Scientist: The target is a polymerase beta nucleotidyltransferase domain-containing protein from Flavobacterium, possibly just one domain of it: MLSKSQLHIIIETLKPYHPKKIGLFGSVARNEENIESDIDILFSLHKPIGLFTLSKIHFELEEKLHRKVDLISENGLNKFIKEKVLKEVRYFYEN

The starting nanobody, numbered sequentially rather than by an antibody scheme, is: QVQLVESGGGLVQAGGSLRLSCAASGFTVSSYLMAWYRQAPGKEREWVAAIDGDDGSTRYADSVKGRFTISRDNAKNTVYLQMNSLKPEDTAVYYCNVRLFSNGYSRGGYWGQGTQVTVSA

Structure prediction before any mutation:
Amino acid sequence: MLSKSQLHIIIETLKPYHPKKIGLFGSVARNEENIESDIDILFSLHKPIGLFTLSKIHFELEEKLHRKVDLISENGLNKFIKEKVLKEVRYFYEN
Amino acid sequence: QVQLVESGGGLVQAGGSLRLSCAASGFTVSSYLMAWYRQAPGKEREWVAAIDGDDGSTRYADSVKGRFTISRDNAKNTVYLQMNSLKPEDTAVYYCNVRLFSNGYSRGGYWGQGTQVTVSA
Repeated sequence: MLSKSQLHIIIETLKPYHPKKIGLFGSVARNEENIESDIDILFSLHKPIGLFTLSKIHFELEEKLHRKVDLISENGLNKFIKEKVLKEVRYFYEN
Repeated sequence: QVQLVESGGGLVQAGGSLRLSCAASGFTVSSYLMAWYRQAPGKEREWVAAIDGDDGSTRYADSVKGRFTISRDNAKNTVYLQMNSLKPEDTAVYYCNVRLFSNGYSRGGYWGQGTQVTVSA
């Protein structure tokens, strides 16, 4: 699991865009991560954002966390992985 | 395999111009959002410009608006940054970047090696 300061970075970076839920999935959510593991973030927002804004959020997260980030909206989950992701996701923010 | 190779950097006097190129392989530049970033010594890497893969729309950081133009050549699978009216504060290593947002899943960003731009007073 990530540290409290790492979770705070994710929350504060997304907060201007009015997130509904933010969660972790993949190896970090399963506590199987190592220092080189990607951080898999699942999120949903109260209103949509464009690709340019999403790209800037993604860059900011990687720079602040110093790790690769996979940033995925709940609407972006494909049918074949959706059940697995939602089963293992650990939400740390909900509004 | 995704690869980005920047070129075209160099030393130029203030007020001058340079054109940077980013040759891409392993993906089609017109399918994804492509961006330029820069990092000056002792500073954090910052976003400069982006071009949308689909409709070709462009966006710029306030510090470069009206001076820099991002463009692409789909036949050459290459993205460009035309830099005009250069200032000493534009001195930095310039990086090309792509994030492969597709199929409901995105991976971390891919970066080139960077190309140095130095603007003398």

What is the site like?

Colleague: On the target, it spans a helical stretch from L51 to E63, K68 and the strand from V69 to I72, and residues including F25, N78 and I81. The starting nanobody has no reliable pose. Every structure and effect on binding here comes from computation, not experiment.

Scientist: What does changing the binder's D to N at position 52, R to Y at 99 and S to F at 106 do to the complex's strength?

Colleague: It is predicted to strengthen it, making this mutant the incumbent, the base for further changes. A pose emerges with N52 in CDR2 against target F52. In CDR3, Y99 rests on target S55 and H58, while F106 contacts L51, L54, S55, H58 and L71 and pairs backbones with L71. Aromatic rings plausibly suit this leucine-rich patch, but no change can be credited alone.

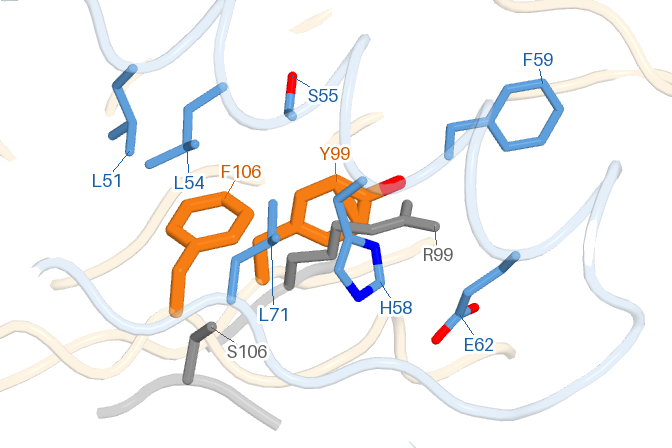
S to F at 106 and R to Y at 99 (old side chains gray, new orange), with target L51, L54, S55, H58 and L71 in blue. Each close-up shows one of several predicted models, with close polar atoms joined by dashes; the description keeps to bonds found in a majority of the models.

Scientist: Can you tell me whether L to Y at position 100 in CDR3 damages the interface?

Colleague: No, predicted binding improves, and this becomes the incumbent. Neither side chain holds a steady target contact, but the binder's G108 backbone gains a hydrogen bond to target K68. The effect may be indirect, through loop shape.

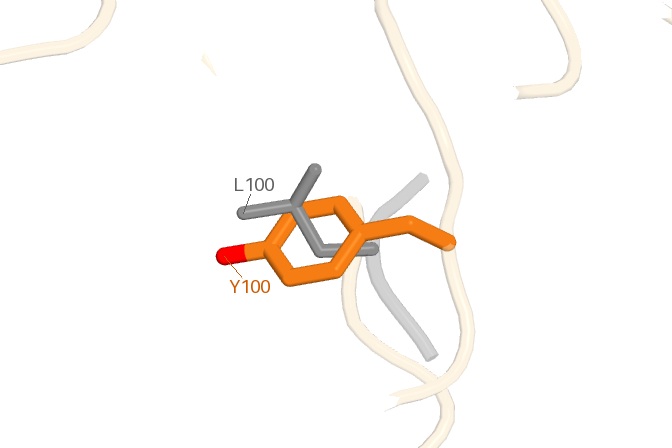
L to Y at 100, with no target residue close enough to draw.

Scientist: Where does the mutant with A to E at position 50, N to D at 52 and Y to D at 105 land against the incumbent?

Colleague: Far below it in the prediction, with no reliable pose. In the incumbent, A50 and N52 of CDR2 touch target F52, and Y105 of CDR3 covers target F25, D70, I72 and I81. Acids probably suit these largely hydrophobic surfaces poorly, and target D70 could repel one.

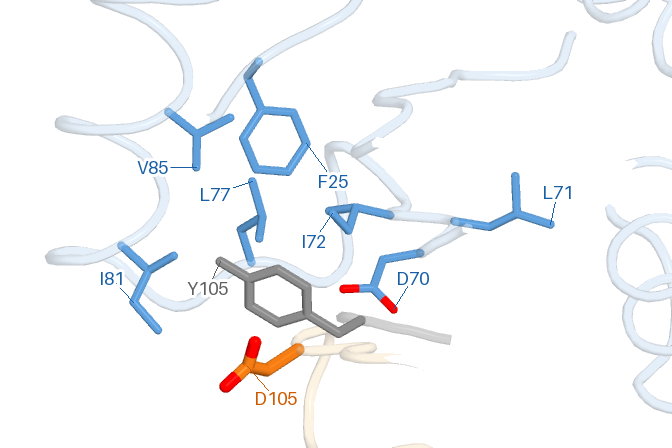
Y to D at 105, laid onto the earlier pose, near target F25, D70, I72 and I81.

Scientist: How do S to Y at position 31, Y to W at 99 and F to V at 106 affect the complex?

Colleague: They greatly weaken it in the model, leaving the pose uncertain. S31 in CDR1 has no steady contact to lose. Valine probably cannot span the target leucines as F106 does, though the other changes may share the blame.

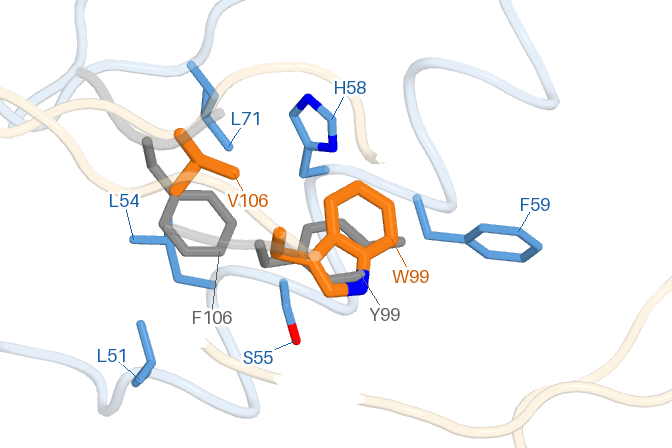
F to V at 106 and Y to W at 99, with target L51, L54, S55, H58 and L71.

Scientist: Does F to Y at position 101 in CDR3 harm the interface?

Colleague: No, binding is expected to hold, and the incumbent stays. Phenylalanine touches target L51 and L54, tyrosine only L51. The added hydroxyl seems tolerated without helping.

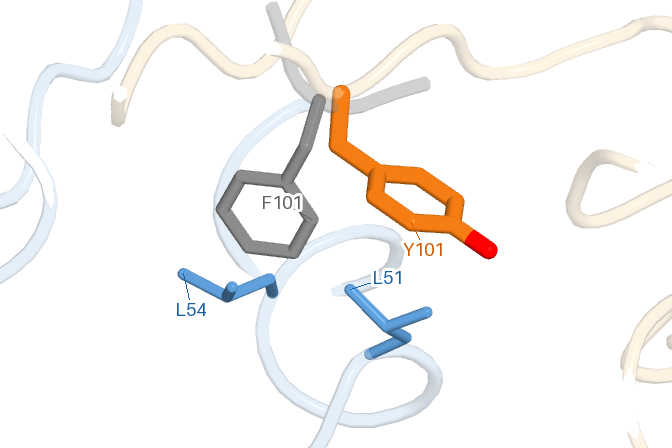
F to Y at 101, beside target L51 and L54.

Scientist: Where do I to F at position 51, Y to L at 99 and G to Y at 104 leave the design?

Colleague: Far below the incumbent, by prediction. Position 51 in CDR2 grazes target F52 either way. L99 keeps target S55 but loses H58. In CDR3, Y104 reaches target I81, while the binder's Y105 loses I81 and its F106 loses S55 and H58. The new ring may displace its neighbors.

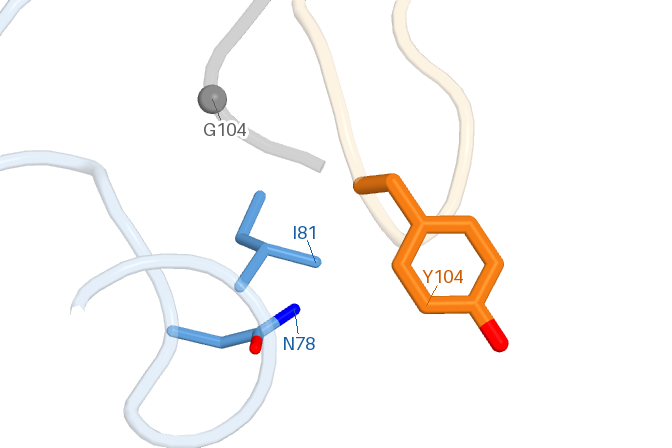
G to Y at 104, with the old binder laid onto the new pose, near target N78 and I81.

Scientist: What do S to T at position 57, R to T at 59 and R to H at 107 do to the complex?

Colleague: Predicted binding falls sharply, and no convincing pose remains. In the incumbent's CDR2, S57 brushes target F52 and R59 lies against it. R107 in CDR3 forms a salt bridge with target D70, which the shorter, mostly neutral histidine is unlikely to replace. Their separate costs are unknown.

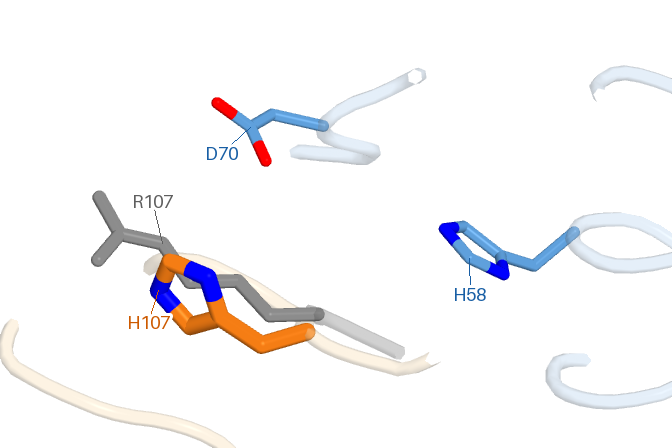
R to H at 107, with target H58 and D70.

Scientist: Can you tell me whether Y to W at position 99, by itself, hurts the interface?

Colleague: Yes, computed binding suffers. Tryptophan retains target S55 and H58, and the binder's L33 picks up S55. But the binder's F106 loses both those residues, and its G108 loses the bond to target K68. The larger ring may crowd the loop.

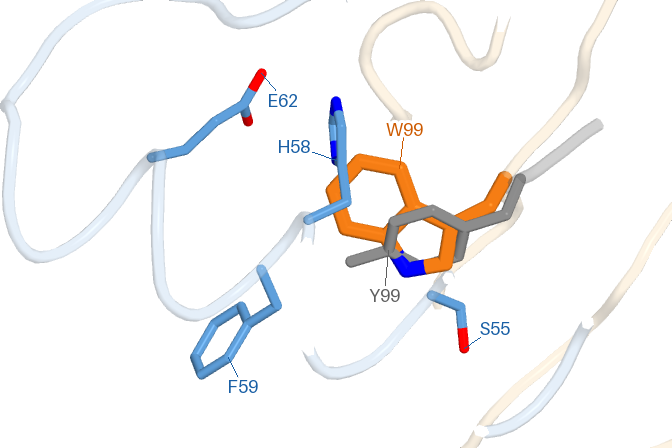
Y to W at 99, with target S55, H58, F59 and E62.

Scientist: Where does the mutant with A to V at position 50, Y to W at 99 and G to P at 104 fall?

Colleague: Far below the incumbent in the model, without a dependable pose. Tryptophan is already unfavorable alone. Valine adds bulk where A50 meets target F52, and proline restricts the backbone where G104 skims target L71, I72 and G76. Either could add to the loss.

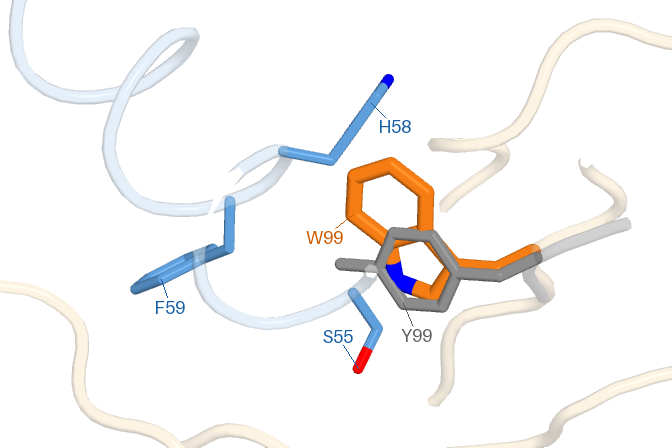
Y to W at 99, laid onto the earlier pose, with target S55, H58 and F59.

Scientist: What happens to the complex with N to S at position 52, F to V at 106 and G to N at 109?

Colleague: It is predicted to be much weaker, with no clear pose. The changes strike the binder's contact with target F52, its ring among the target leucines, and the CDR3 glycine whose backbone bonds to target K68. Valine at 106 again accompanies a large loss, but again not alone.

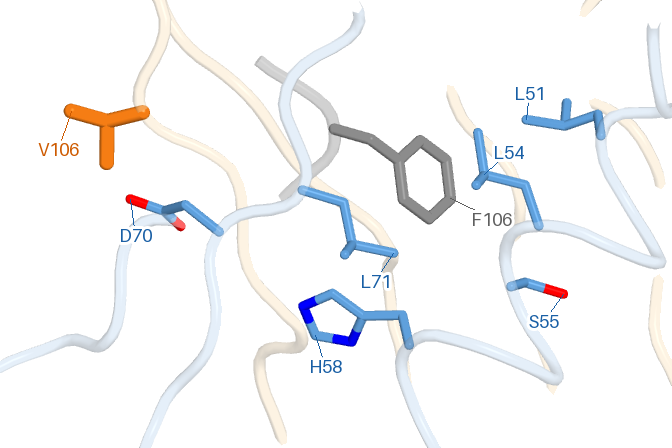
F to V at 106, laid onto the earlier pose, with target L51, L54, S55, H58 and L71.

Scientist: Is I to A at position 51 damaging to the interface?

Colleague: No, modelled binding is about the same, and the incumbent stands. Both residues only graze target F52, so size seems to matter little here. The binder's R107 loses its packing against target D70 at no evident cost.

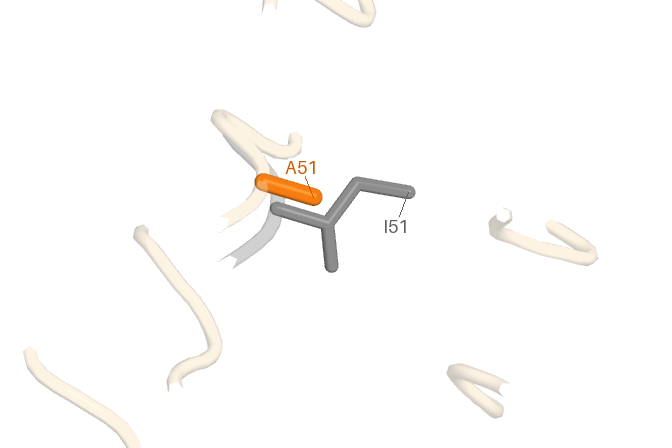
I to A at 51, with no target residue close enough to draw.

Scientist: Where does G to H at position 104 land?

Colleague: Far below the incumbent, as computed, and the pose becomes unreliable. This lone change replaces a glycine that scarcely touches the target. Perhaps there is no room for a ring, or the loop needs glycine's backbone freedom. Either would fit the tyrosine and proline mutants too.

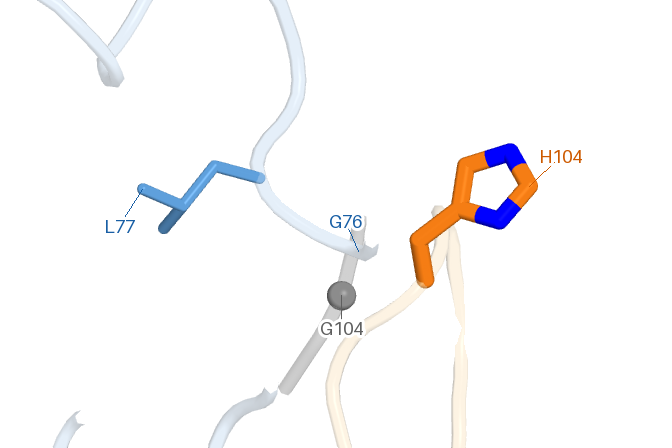
G to H at 104, near target G76 and L77.

Scientist: What does Y to Q at position 99 do to the complex?

Colleague: It weakens it, in the prediction. Glutamine hydrogen-bonds to target S55 and H58 but no longer packs against H58. The binder's N52 gains target L51, yet Y105 loses F25 and I81, and G108 loses its bond to K68. Alongside tryptophan and leucine, this suggests that tyrosine's particular shape helps seat CDR3.

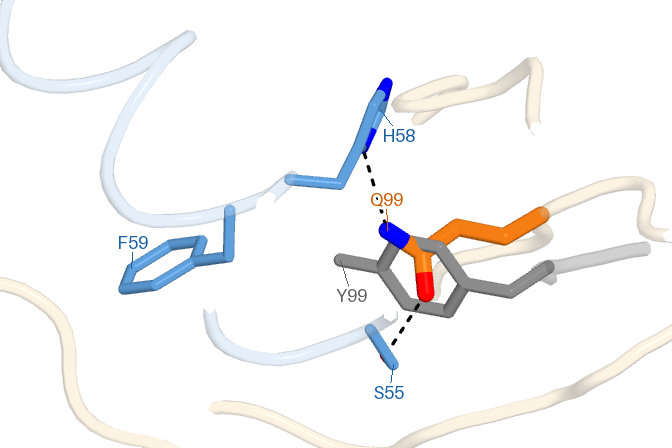
Y to Q at 99, with target S55, H58 and F59.

Scientist: Can you tell me whether N to I at position 103 in CDR3 damages the interface?

Colleague: Yes, predicted binding suffers badly, and no trustworthy pose remains. Asparagine only brushes target N78 and I81, so contacts don't explain this. It may support a turn that branched isoleucine disfavors.

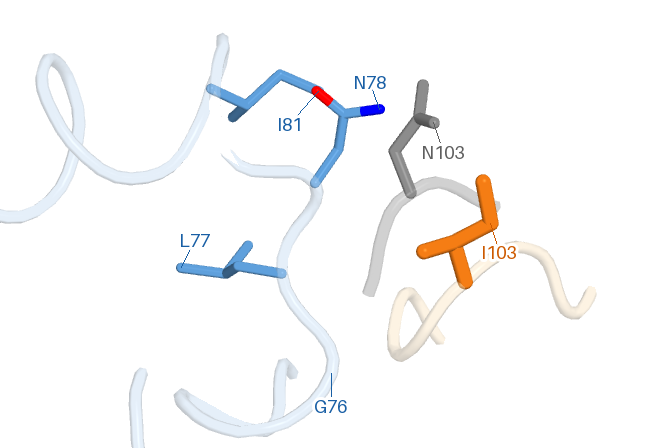
N to I at 103, near target G76, L77, N78 and I81.

Scientist: Where does V to G at position 29 in CDR1 land?

Colleague: Above the incumbent in the model, so it takes over. Neither residue steadily contacts the target, but the binder's nearby L33 gains target S55. Added flexibility may let CDR1 settle closer.

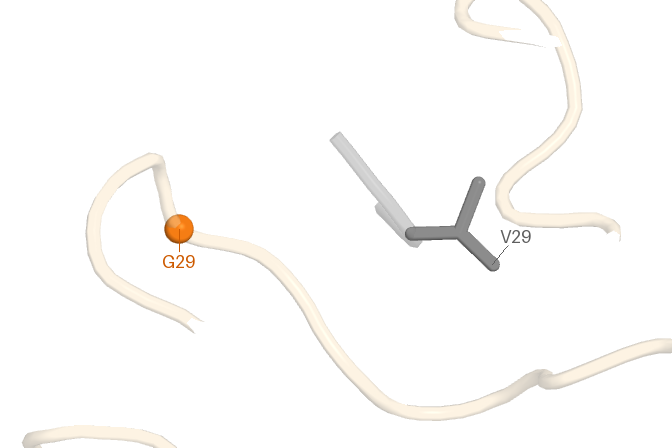
V to G at 29, with the old binder laid onto the new pose and no target residue close enough to draw.

Scientist: What do Y to W at position 99, F to Y at 101 and F to Y at 106 do to the complex?

Colleague: They are predicted to weaken it greatly. W99 spreads onto target L51 and L54, while Y106 keeps only L51 and loses the backbone pairing with L71. Y101 leaves target L54 and just skims G76 and N78. The binder's Y110 gains target K68, but L33 loses S55. The loop seems to rearrange, perhaps through tryptophan's bulk or a hydroxyl among leucines.

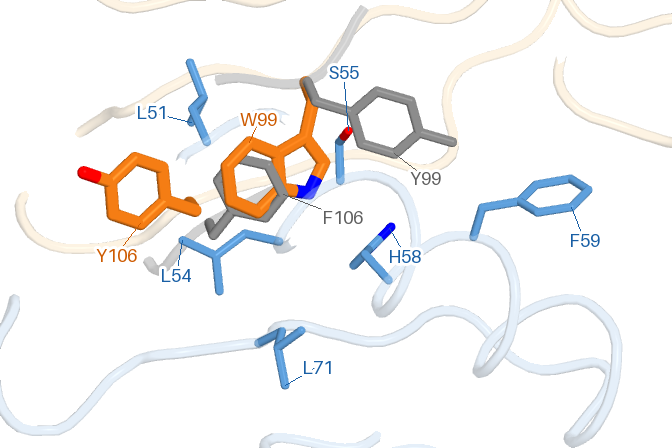
F to Y at 106 and Y to W at 99, with target L51, L54, S55, H58 and L71.

Scientist: Does G to A at position 108 in CDR3 harm the interface?

Colleague: No, it is expected to benefit binding, and it becomes the incumbent. The backbone bond to target K68 persists, while the binder's Y99 gains target F59 and its Y110 gains K68. The methyl group may steady the loop.

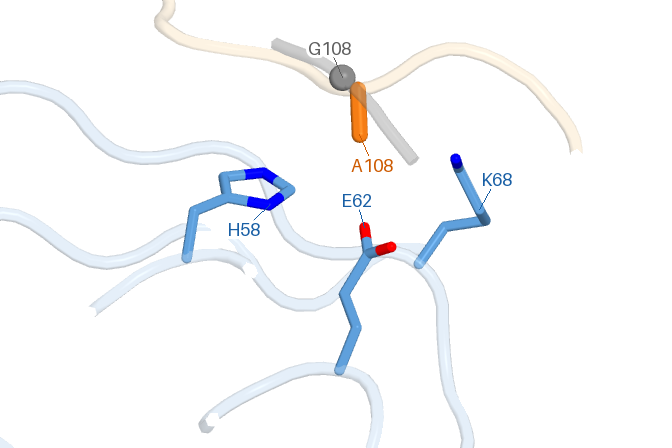
G to A at 108, with target H58, E62 and K68.

Scientist: Which design is best overall?

Colleague: That one, predicted to be far better than the start, with a confident interface. It carries G29, N52, Y99, Y100, F106 and A108: QVQLVESGGGLVQAGGSLRLSCAASGFTGSSYLMAWYRQAPGKEREWVAAINGDDGSTRYADSVKGRFTISRDNAKNTVYLQMNSLKPEDTAVYYCNVYYFSNGYFRAGYWGQGTQVTVSA

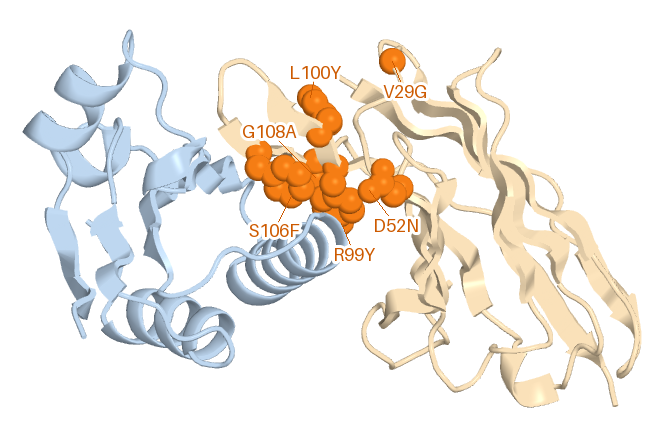
The final complex, target pale blue and binder pale orange, with side chains that differ from the start as orange spheres.

Scientist: So what does this target want from a binder?

Colleague: The predictions favor an interface led by CDR3. Phenylalanine at 106 lies among target L51, L54, H58 and L71, pairing backbones with L71. Tyrosine at 99 covers target S55, H58 and F59, and tyrosine at 105 covers F25, D70 and I81. Arginine at 107 complements target D70, while the backbones of small residues at 108 and 109 bond to K68. Around these, the binder's L33, A50, N52 and R59 meet target F52, and framework Y37, R45 and W111 meet target F59.

They also favor keeping N103 and G104, and having Y100 and G29, despite little or no direct contact. They disfavor tryptophan or glutamine at 99, isoleucine at 103 and histidine at 104. From combined changes only, they also argue against acids facing the hydrophobic patches and against replacing the binder's F106 or R107.